# Nanobody recognition of a WGR domain along a charged strand

The target, a WGR domain-containing protein from Chromatiaceae, poses a problem of mixed chemistry. Its site combines glycines and an alanine, which offer little beyond backbone, with long, flexible, positively charged side chains and a neighbouring loop of hydrophobic residues. A binder must accommodate all of these while replacing the water around any polar group it buries.

Target sequence: MYRWINDENGRHYQVILTQDLFGTWTLIASWGARDSRHGGAKRTSLPSREAGLARLKEIDRRRRRNGYRLVRGKLPDAESADS

Starting nanobody (VHH) sequence: QVQLQESGGGLVQAGGSLTLSCAVSGLTFSRSDMGWFRQAPGKEREFVAAIGSSGGRTYYTDSVKGRFTISRDNAKNTVFLQMNSLKPEDTAVYYCAALELVRKISPNEEVFNLYWGQGTQVTVSS

Predicted starting complex, target first:
Amino acid sequence: MYRWINDENGRHYQVILTQDLFGTWTLIASWGARDSRHGGAKRTSLPSREAGLARLKEIDRRRRRNGYRLVRGKLPDAESADS
Amino acid sequence: QVQLQESGGGLVQAGGSLTLSCAVSGLTFSRSDMGWFRQAPGKEREFVAAIGSSGGRTYYTDSVKGRFTISRDNAKNTVFLQMNSLKPEDTAVYYCAALELVRKISPNEEVFNLYWGQGTQVTVSS
Repeated sequence: MYRWINDENGRHYQVILTQDLFGTWTLIASWGARDSRHGGAKRTSLPSREAGLARLKEIDRRRRRNGYRLVRGKLPDAESADS
Repeated sequence: QVQLQESGGGLVQAGGSLTLSCAVSGLTFSRSDMGWFRQAPGKEREFVAAIGSSGGRTYYTDSVKGRFTISRDNAKNTVFLQMNSLKPEDTAVYYCAALELVRKISPNEEVFNLYWGQGTQVTVSS
């Protein structure tokens, strides 16, 4: 699980990369305001684990550009992807 | 206003069974994916089970496969979690979650409204 927080507006963003029961790689992103039980989510089906890791790096870059900081999880190194 | 209300939690001995319920109002239940998550003390909230809006697709985390069953009753706007063969490590606050479909962006991307319940405590003693 990966979690980003924007301290300026009190919003959060989470990502889980997992496989469903059929082995399909799925990226589940969720977001909302702090102290709210209402938010949004996006489910993305992916052809591989590597595609999921690439999407995760894209998300981190976009979140950081928009004032978020990573507070949970460690991003995978592109050179350390499974060989 | 969307409301998710969990019930059925409690204290049970190891090997026992419990059924959790989550009554949902204020959304289109028949178009919503439903799920159960849990959070043990000192741990992050983790996925337990999910069921698709059409009722045919179910998903379980590995540690509960064969022991837990998720189901839904669309006439009563209720999702259930049947928990059998309970273990002390199942002790947690269990949360109901609703994913109400907003739109499909592409064949592989779906956007949802996400709603959480207040949680119900499950405690399994040895």

Every structure and binding outcome described here is a computational prediction, not a measurement. Residues are numbered sequentially along each chain, without an antibody numbering scheme.

Initially, the binder's CDR3 loop runs alongside the target. Binder N108, E110, F112, L114 and W116 form backbone hydrogen bonds with target S45, R43, A41, G39 and R37, respectively, while binder Y59 in CDR2 rests on target D20 and L21. Each step edits the incumbent, the best design so far, and is compared with it. Edits are always to the binder, and carry forward only when the variant becomes the incumbent.

## The CDR3 strand and its flanks

Step 1 makes E109Q and L114N in CDR3, and computed binding goes down sharply. In the incumbent, E109 forms salt bridges with target K42 and R55, and L114 lies against target G39 and G40. The variant cannot be placed reliably, so its contacts are unknown. Losing the charge pairing or putting an amide where leucine covers the glycines could each be responsible.

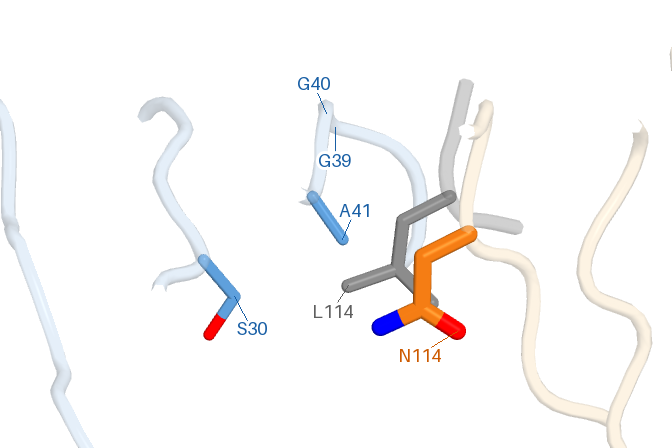
L114N near target S30, G39, G40 and A41, with the old side chain gray, the new one orange and target residues blue, as in all close-ups. In every panel, a dashed line is a polar contact in that particular model; the text counts only contacts that most of the models share.

With T58R in CDR2 and E110V in CDR3, step 2 sends computed binding up and becomes the incumbent. Position 58 only grazes target L21 before and after. V110 gives up the salt bridge to target R43 but keeps the backbone hydrogen bond. Valine's preference for extended strands may help, although the contacts do not explain the gain and neither edit is isolated.

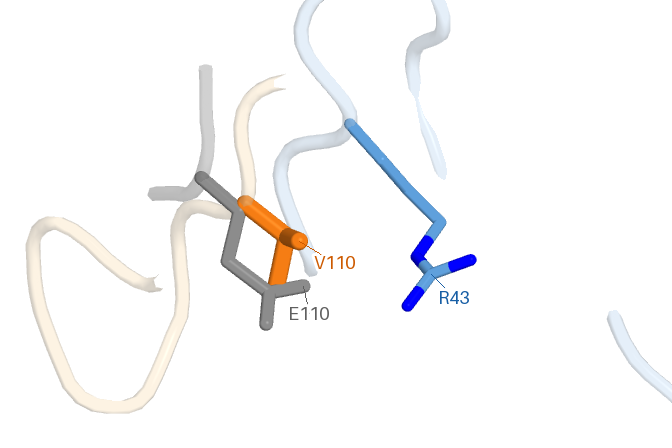
E110V beside target R43.

Step 3 combines F112H and N113A in CDR3; computed binding falls steeply. F112 had packed against target A41 and R43, whereas N113 had only brushed target G39. No dependable model of the complex emerges. The more polar histidine is the likelier cause, given how much more contact its position makes.

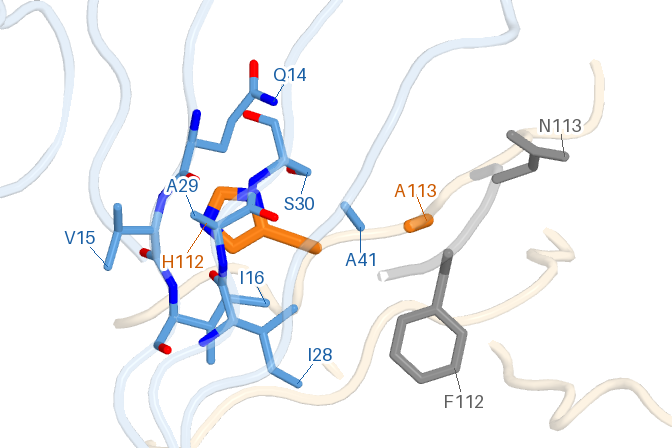
F112H and N113A laid onto the earlier design's pose, with target I16, I28, S30 and A41 among the residues drawn.

D33T in CDR1 and Y59F in CDR2 leave computed binding essentially level in step 4, and the incumbent stays. T33 loses the aspartate's salt bridge to target R43, and F59 touches target L21 more lightly than tyrosine does. Neither the bridge nor the tyrosine hydroxyl appears essential at this stage.

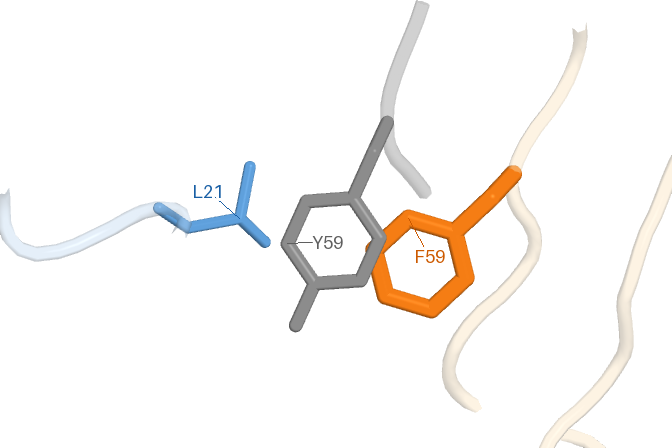
Y59F beside target L21.

Step 5 brings Y59I, E109Y and V111Q, and computed binding drops a long way. The original residues rest on target L21, pair with target K42 and pack against that same lysine, respectively. With no trustworthy pose for the variant, the loss cannot be divided between the missing CDR2 ring and the altered chemistry around the lysine.

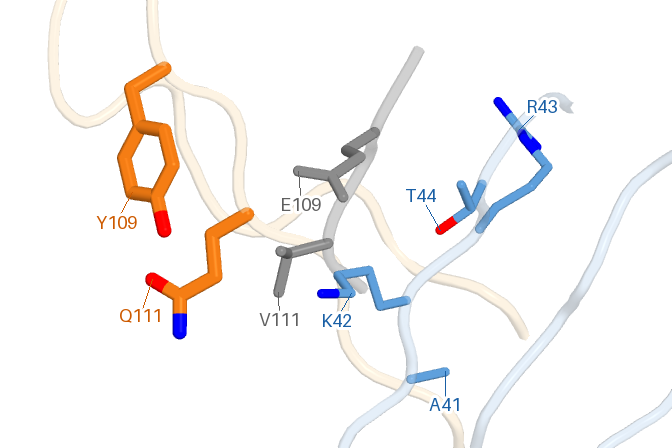
E109Y and V111Q laid onto the earlier design's pose, near target A41, K42, R43 and T44.

Computed binding goes down in step 6, which makes R57T, N108L and E109Q. T57 loses the arginine's faint contact with target L21 and F22, while L108 preserves the backbone bond and packing with target S45. Q109 still touches target T44 but, being neutral, cannot form the salt bridge to target K42. That is the clearest chemical loss and a plausible cause.

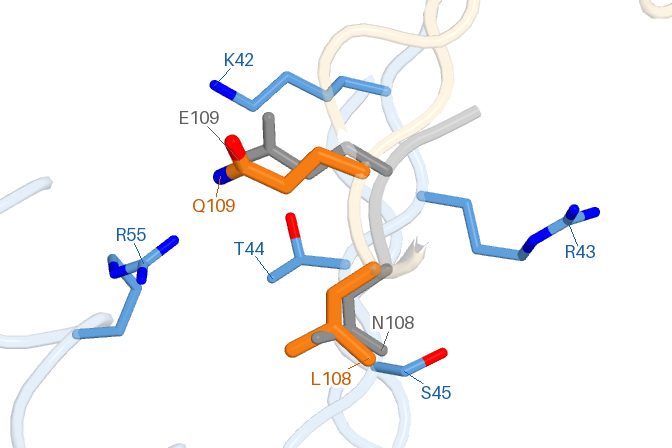
E109Q and N108L with target K42, R43, T44, S45 and R55.

Step 7 pairs R57Y with Y115F, and computed binding hardly moves. Y57 packs on target D20 and I28, and F115 keeps the contact with target H38, suggesting that the hydroxyl at 115 is dispensable. Elsewhere, binder E44, F47 and Y59 gain contacts with target R34, M1 and I16, respectively. These additions bring no net advantage, and the incumbent is retained.

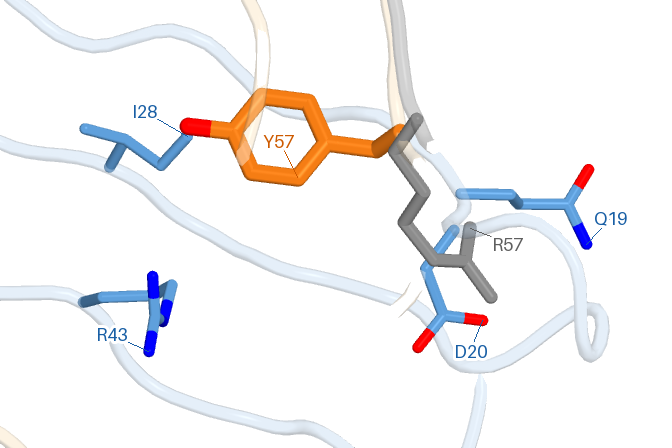
R57Y near target Q19, D20, I28 and R43, with the old binder laid onto the new pose.

## The target's glycines and the binder's CDR2

In step 8, N113W and L114Q take computed binding far down. A bulky ring replaces an asparagine that scarcely meets target G39, and a polar amide replaces the leucine over target G39 and G40. The variant's placement is too uncertain to read, but crowding and the cost of dehydrating glutamine are both possible explanations.

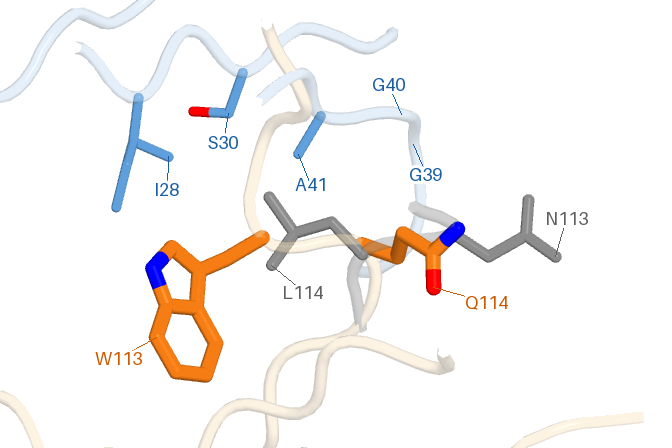
N113W and L114Q laid onto the earlier design's pose, near target I28, S30, G39, G40 and A41.

Step 9 makes V102L, V110E and L114K, all in CDR3, with a large fall in computed binding. Position 102 has no lasting target contact either way, and E110 restores the salt bridge to target R43. K114 keeps its backbone bond to target G39 but packs only on G40. Lysine probably covers the glycines less well than leucine, though reversing an edit from step 2 may also contribute.

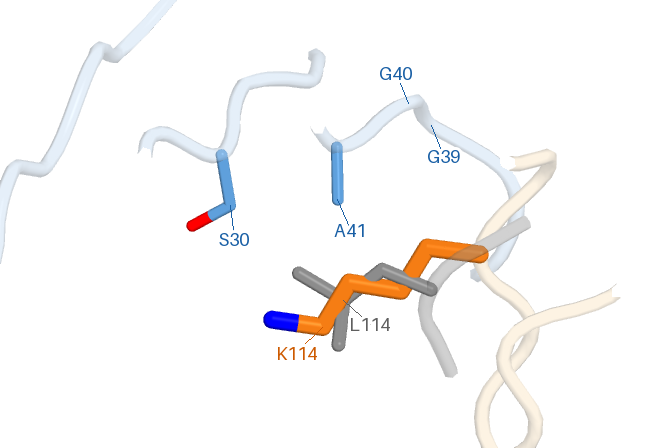
L114K near target S30, G39, G40 and A41.

T28S in CDR1, with G52R and G56R in CDR2, raises computed binding in step 10, and all are carried forward. S28 stays clear of the target, and R56 just reaches target F22. Where glycine made no steady contact, R52 packs on target R43 despite their like charges, as arginines can by stacking their flat ends. Binder V110 now packs on R43 too, and binder R57 gains a salt bridge to target D20 and a hydrogen bond to target T24. The gain may therefore come partly from repositioning CDR2.

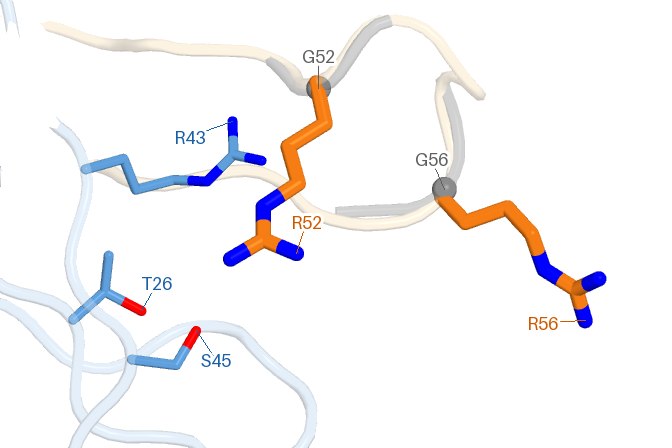
G52R and G56R near target T26, R43 and S45, with the old binder laid onto the new pose.

Step 11 introduces R58T, N108G and L114R, and computed binding declines heavily. In the incumbent, these positions skim target D20 and L21, pair with target S45 and cover target G39 and G40, respectively. The variant has no reliable bound arrangement. A charge over the glycines is again suspect, although glycine at 108 could also loosen the strand.

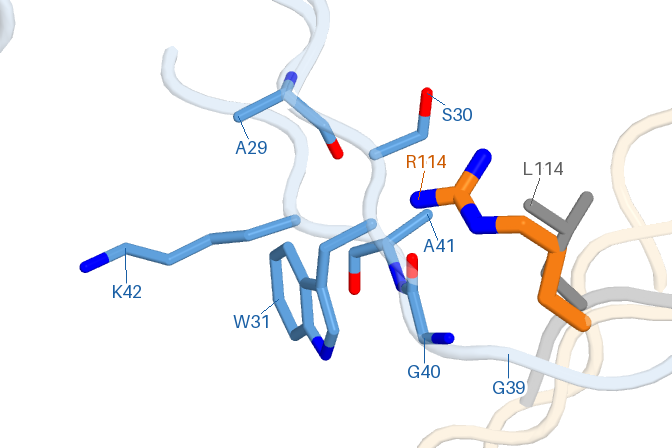
L114R laid onto the earlier design's pose, with target S30, G39, G40 and A41 among the residues drawn.

Computed binding goes down by a wide margin with R52E, N113S and L114Q in step 12. Although opposite in charge to target R43, E52 forms no steady contact, and binder V110 also stops packing on that arginine. S113 gains a hydrogen bond to target H38, but Q114 loses packing on target G39, and binder F37 leaves target I16. The lost packing seems to outweigh the new bond.

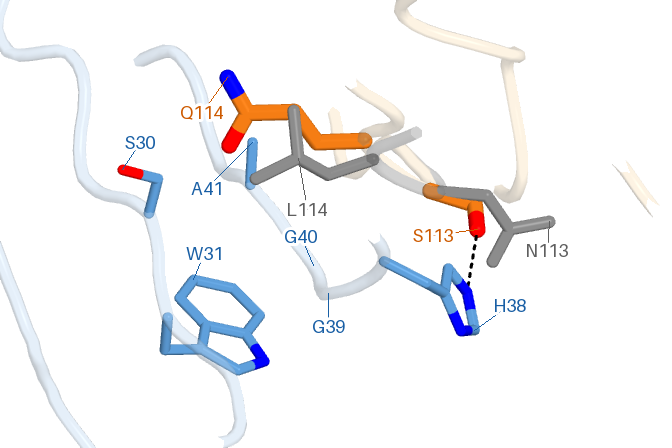
L114Q and N113S near target S30, W31, H38, G39, G40 and A41.

Step 13 makes R52G and N108G, which lower computed binding. G108 retains the backbone bond to target S45 but has no side chain to pack with. G52 no longer reaches target R43, and binder R57 comes close to that like charge while losing target D20, F22 and T24. This fits the idea that R52 helps organize CDR2, without separating the two edits.

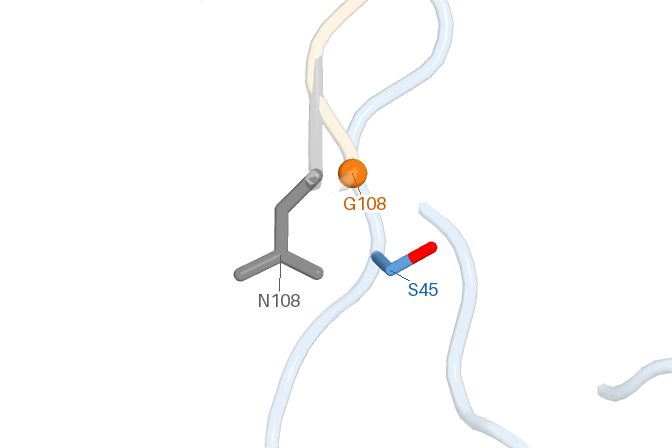
N108G beside target S45.

For R57H and L114T in step 14, computed binding is much lower. H57 loses the arginine's hold on target D20, F22 and T24. T114 keeps its backbone bond, adds hydrogen bonds to the backbone of target G39 and G40, and packs on G40 and A41. Meanwhile, binder framework residues F37 and F47 leave target I16. The new polar contacts apparently cannot compensate.

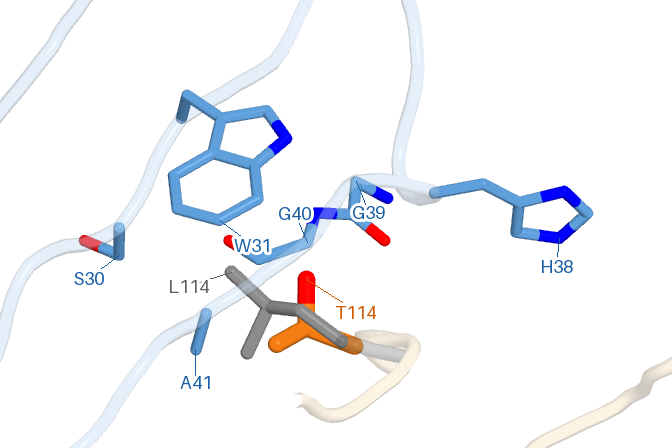
L114T near target S30, W31, H38, G39, G40 and A41.

## Side chains along CDR3 and CDR2

Step 15 places aspartates in CDR3 through F112D and Y115D, and computed binding is about unchanged. The pose shifts, however. D112 abandons target A41 and R43 for a salt bridge with target R11 and a hydrogen bond to target W31. D115 hydrogen-bonds to target H38 and packs on target R37, while binder N108 loses its backbone bond to target S45. This looks like an alternative fit of similar quality, and the incumbent stands.

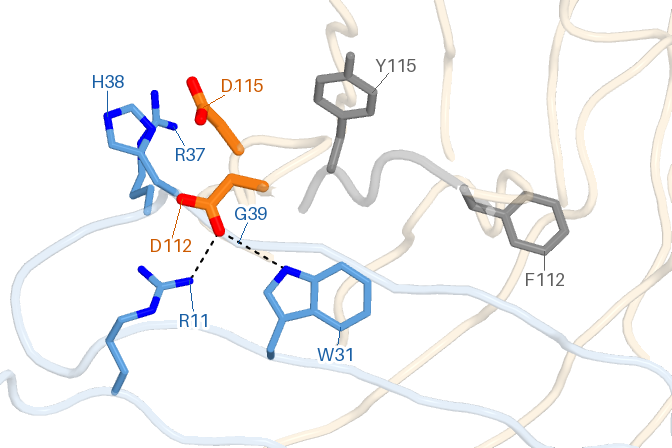
F112D and Y115D near target R11, W31, R37, H38 and G39, with the old binder laid onto the new pose.

Step 16 makes K104E and V111E in CDR3; computed binding goes up, giving a new incumbent. Position 104 has no steady target contact before or after, and E111 only skims target A41 and K42, whereas valine packed on K42. Binder Y59 gains packing on target Q19 and a hydrogen bond to target T26, while binder E109 leaves target T44. Neither new glutamate forms a salt bridge with the target, so the benefit may be a longer-range attraction to this basic surface.

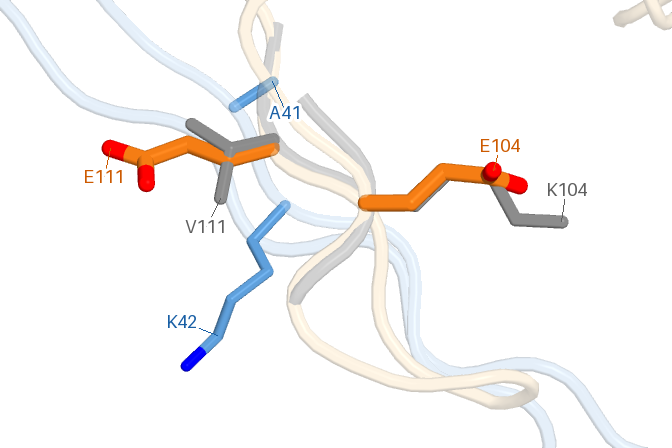
V111E and K104E, with target A41 and K42.

R57Q, R58G and F112Y, in step 17, bring computed binding down steeply. Q57 loses target D20, F22 and T24, and G58 loses the backbone bond and packing that R58 by now makes with target L21. Y112 stays paired with target A41 but no longer packs on target R43. Binder D33, F37 and E44 also lose contacts, suggesting a broad loosening of the interface.

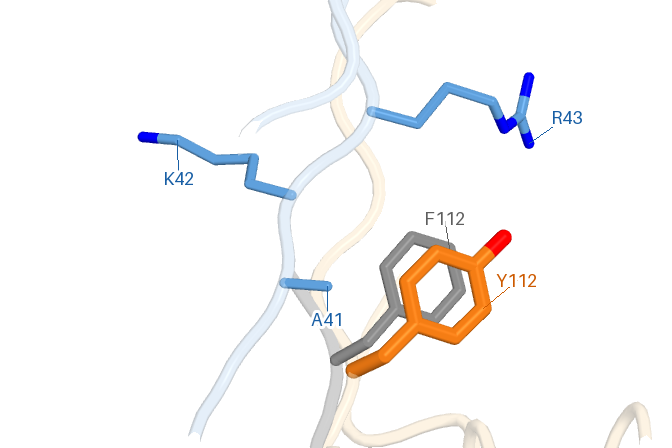
F112Y near target A41, K42 and R43.

Step 18 alters CDR2 with R52D, R56Y and Y59T, and computed binding falls far below the incumbent's. None of the new residues holds a steady target contact. The packing on target R43 from position 52 disappears, as does the spread of Y59 across target T18, Q19, D20 and T26. Aspartate and threonine are probably too short to reach these partners.

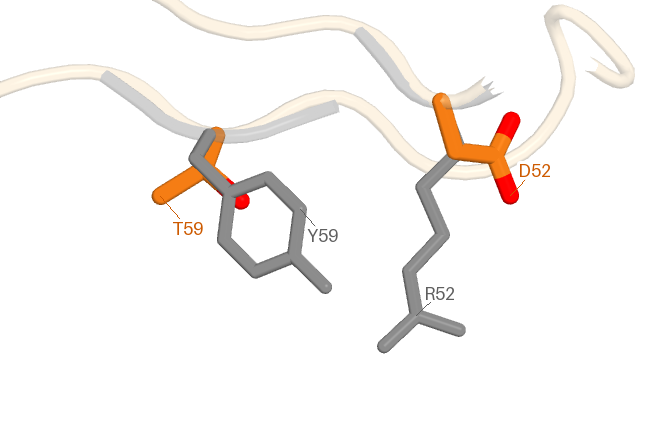
Y59T and R52D, with the old binder laid onto the new pose and no target residue close enough to be drawn.

With I105D and N108Y in CDR3, step 19 shows a large decrease in computed binding. D105 loses isoleucine's slight contact with target K42, while Y108 keeps both the backbone bond and the packing with target S45. Farther away, binder D33 loses target R43 and binder F37 loses target I16. The local contacts explain little, and a disturbed loop conformation is one possibility.

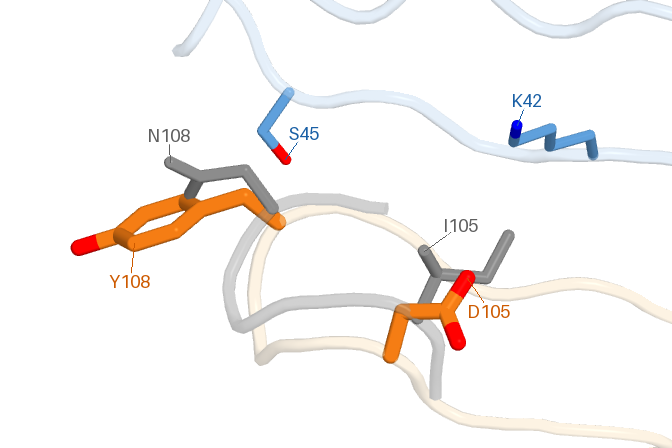
N108Y and I105D near target K42 and S45.

## The assembled interface

The best design is the one from step 16. It carries T28S, G52R, G56R, T58R, K104E, E110V and V111E, has a confidently modelled interface, and far exceeds the starting nanobody in computed binding.

Its sequence is: QVQLQESGGGLVQAGGSLTLSCAVSGLSFSRSDMGWFRQAPGKEREFVAAIRSSGRRRYYTDSVKGRFTISRDNAKNTVFLQMNSLKPEDTAVYYCAALELVREISPNEVEFNLYWGQGTQVTVSS

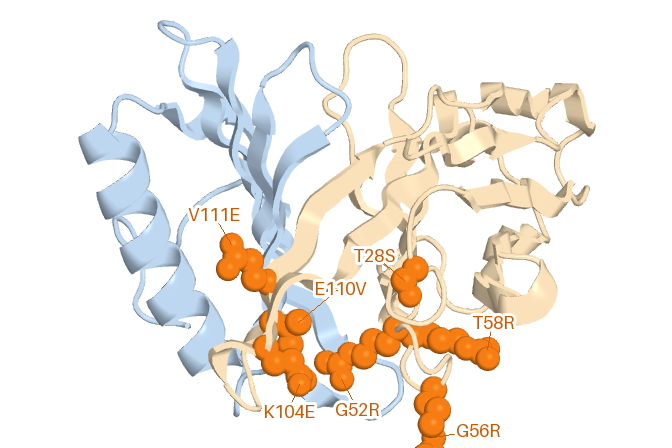
The whole final complex, with the target pale blue, the binder pale orange and side chains that differ from the start as orange spheres.

The predictions favor a binder that pairs its backbone with the target from R37 to S45, using positions 108, 110, 112, 114 and 116. Along that strand they favor leucine at 114 over the target's glycines, phenylalanine at 112 against target A41 and R43, valine at 110, and an acid at 109 for target K42. Glutamates at 104 and 111 are favored as a pair.

In CDR2, the preferred side chains are long or aromatic: arginine at 52 against target R43, arginine at 57 reaching target D20, F22 and T24, arginine at 58 beside target L21, and tyrosine at 59 across target T18 to D20 and T26. The binder's framework completes the site, with F37 and F47 on target I16, and E44 and E46 paired with target R3 and R72, respectively.

The predictions argue most consistently against polar or charged replacements for binder L114. They also disfavor removing the charge at 109, replacing N108, and shortening the side chains at 52, 57 or 59 in the final arrangement. Because every step combines edits, these preferences are inferences. An extra salt bridge or hydrogen bond is not enough by itself to raise computed binding, particularly when packing is lost alongside it.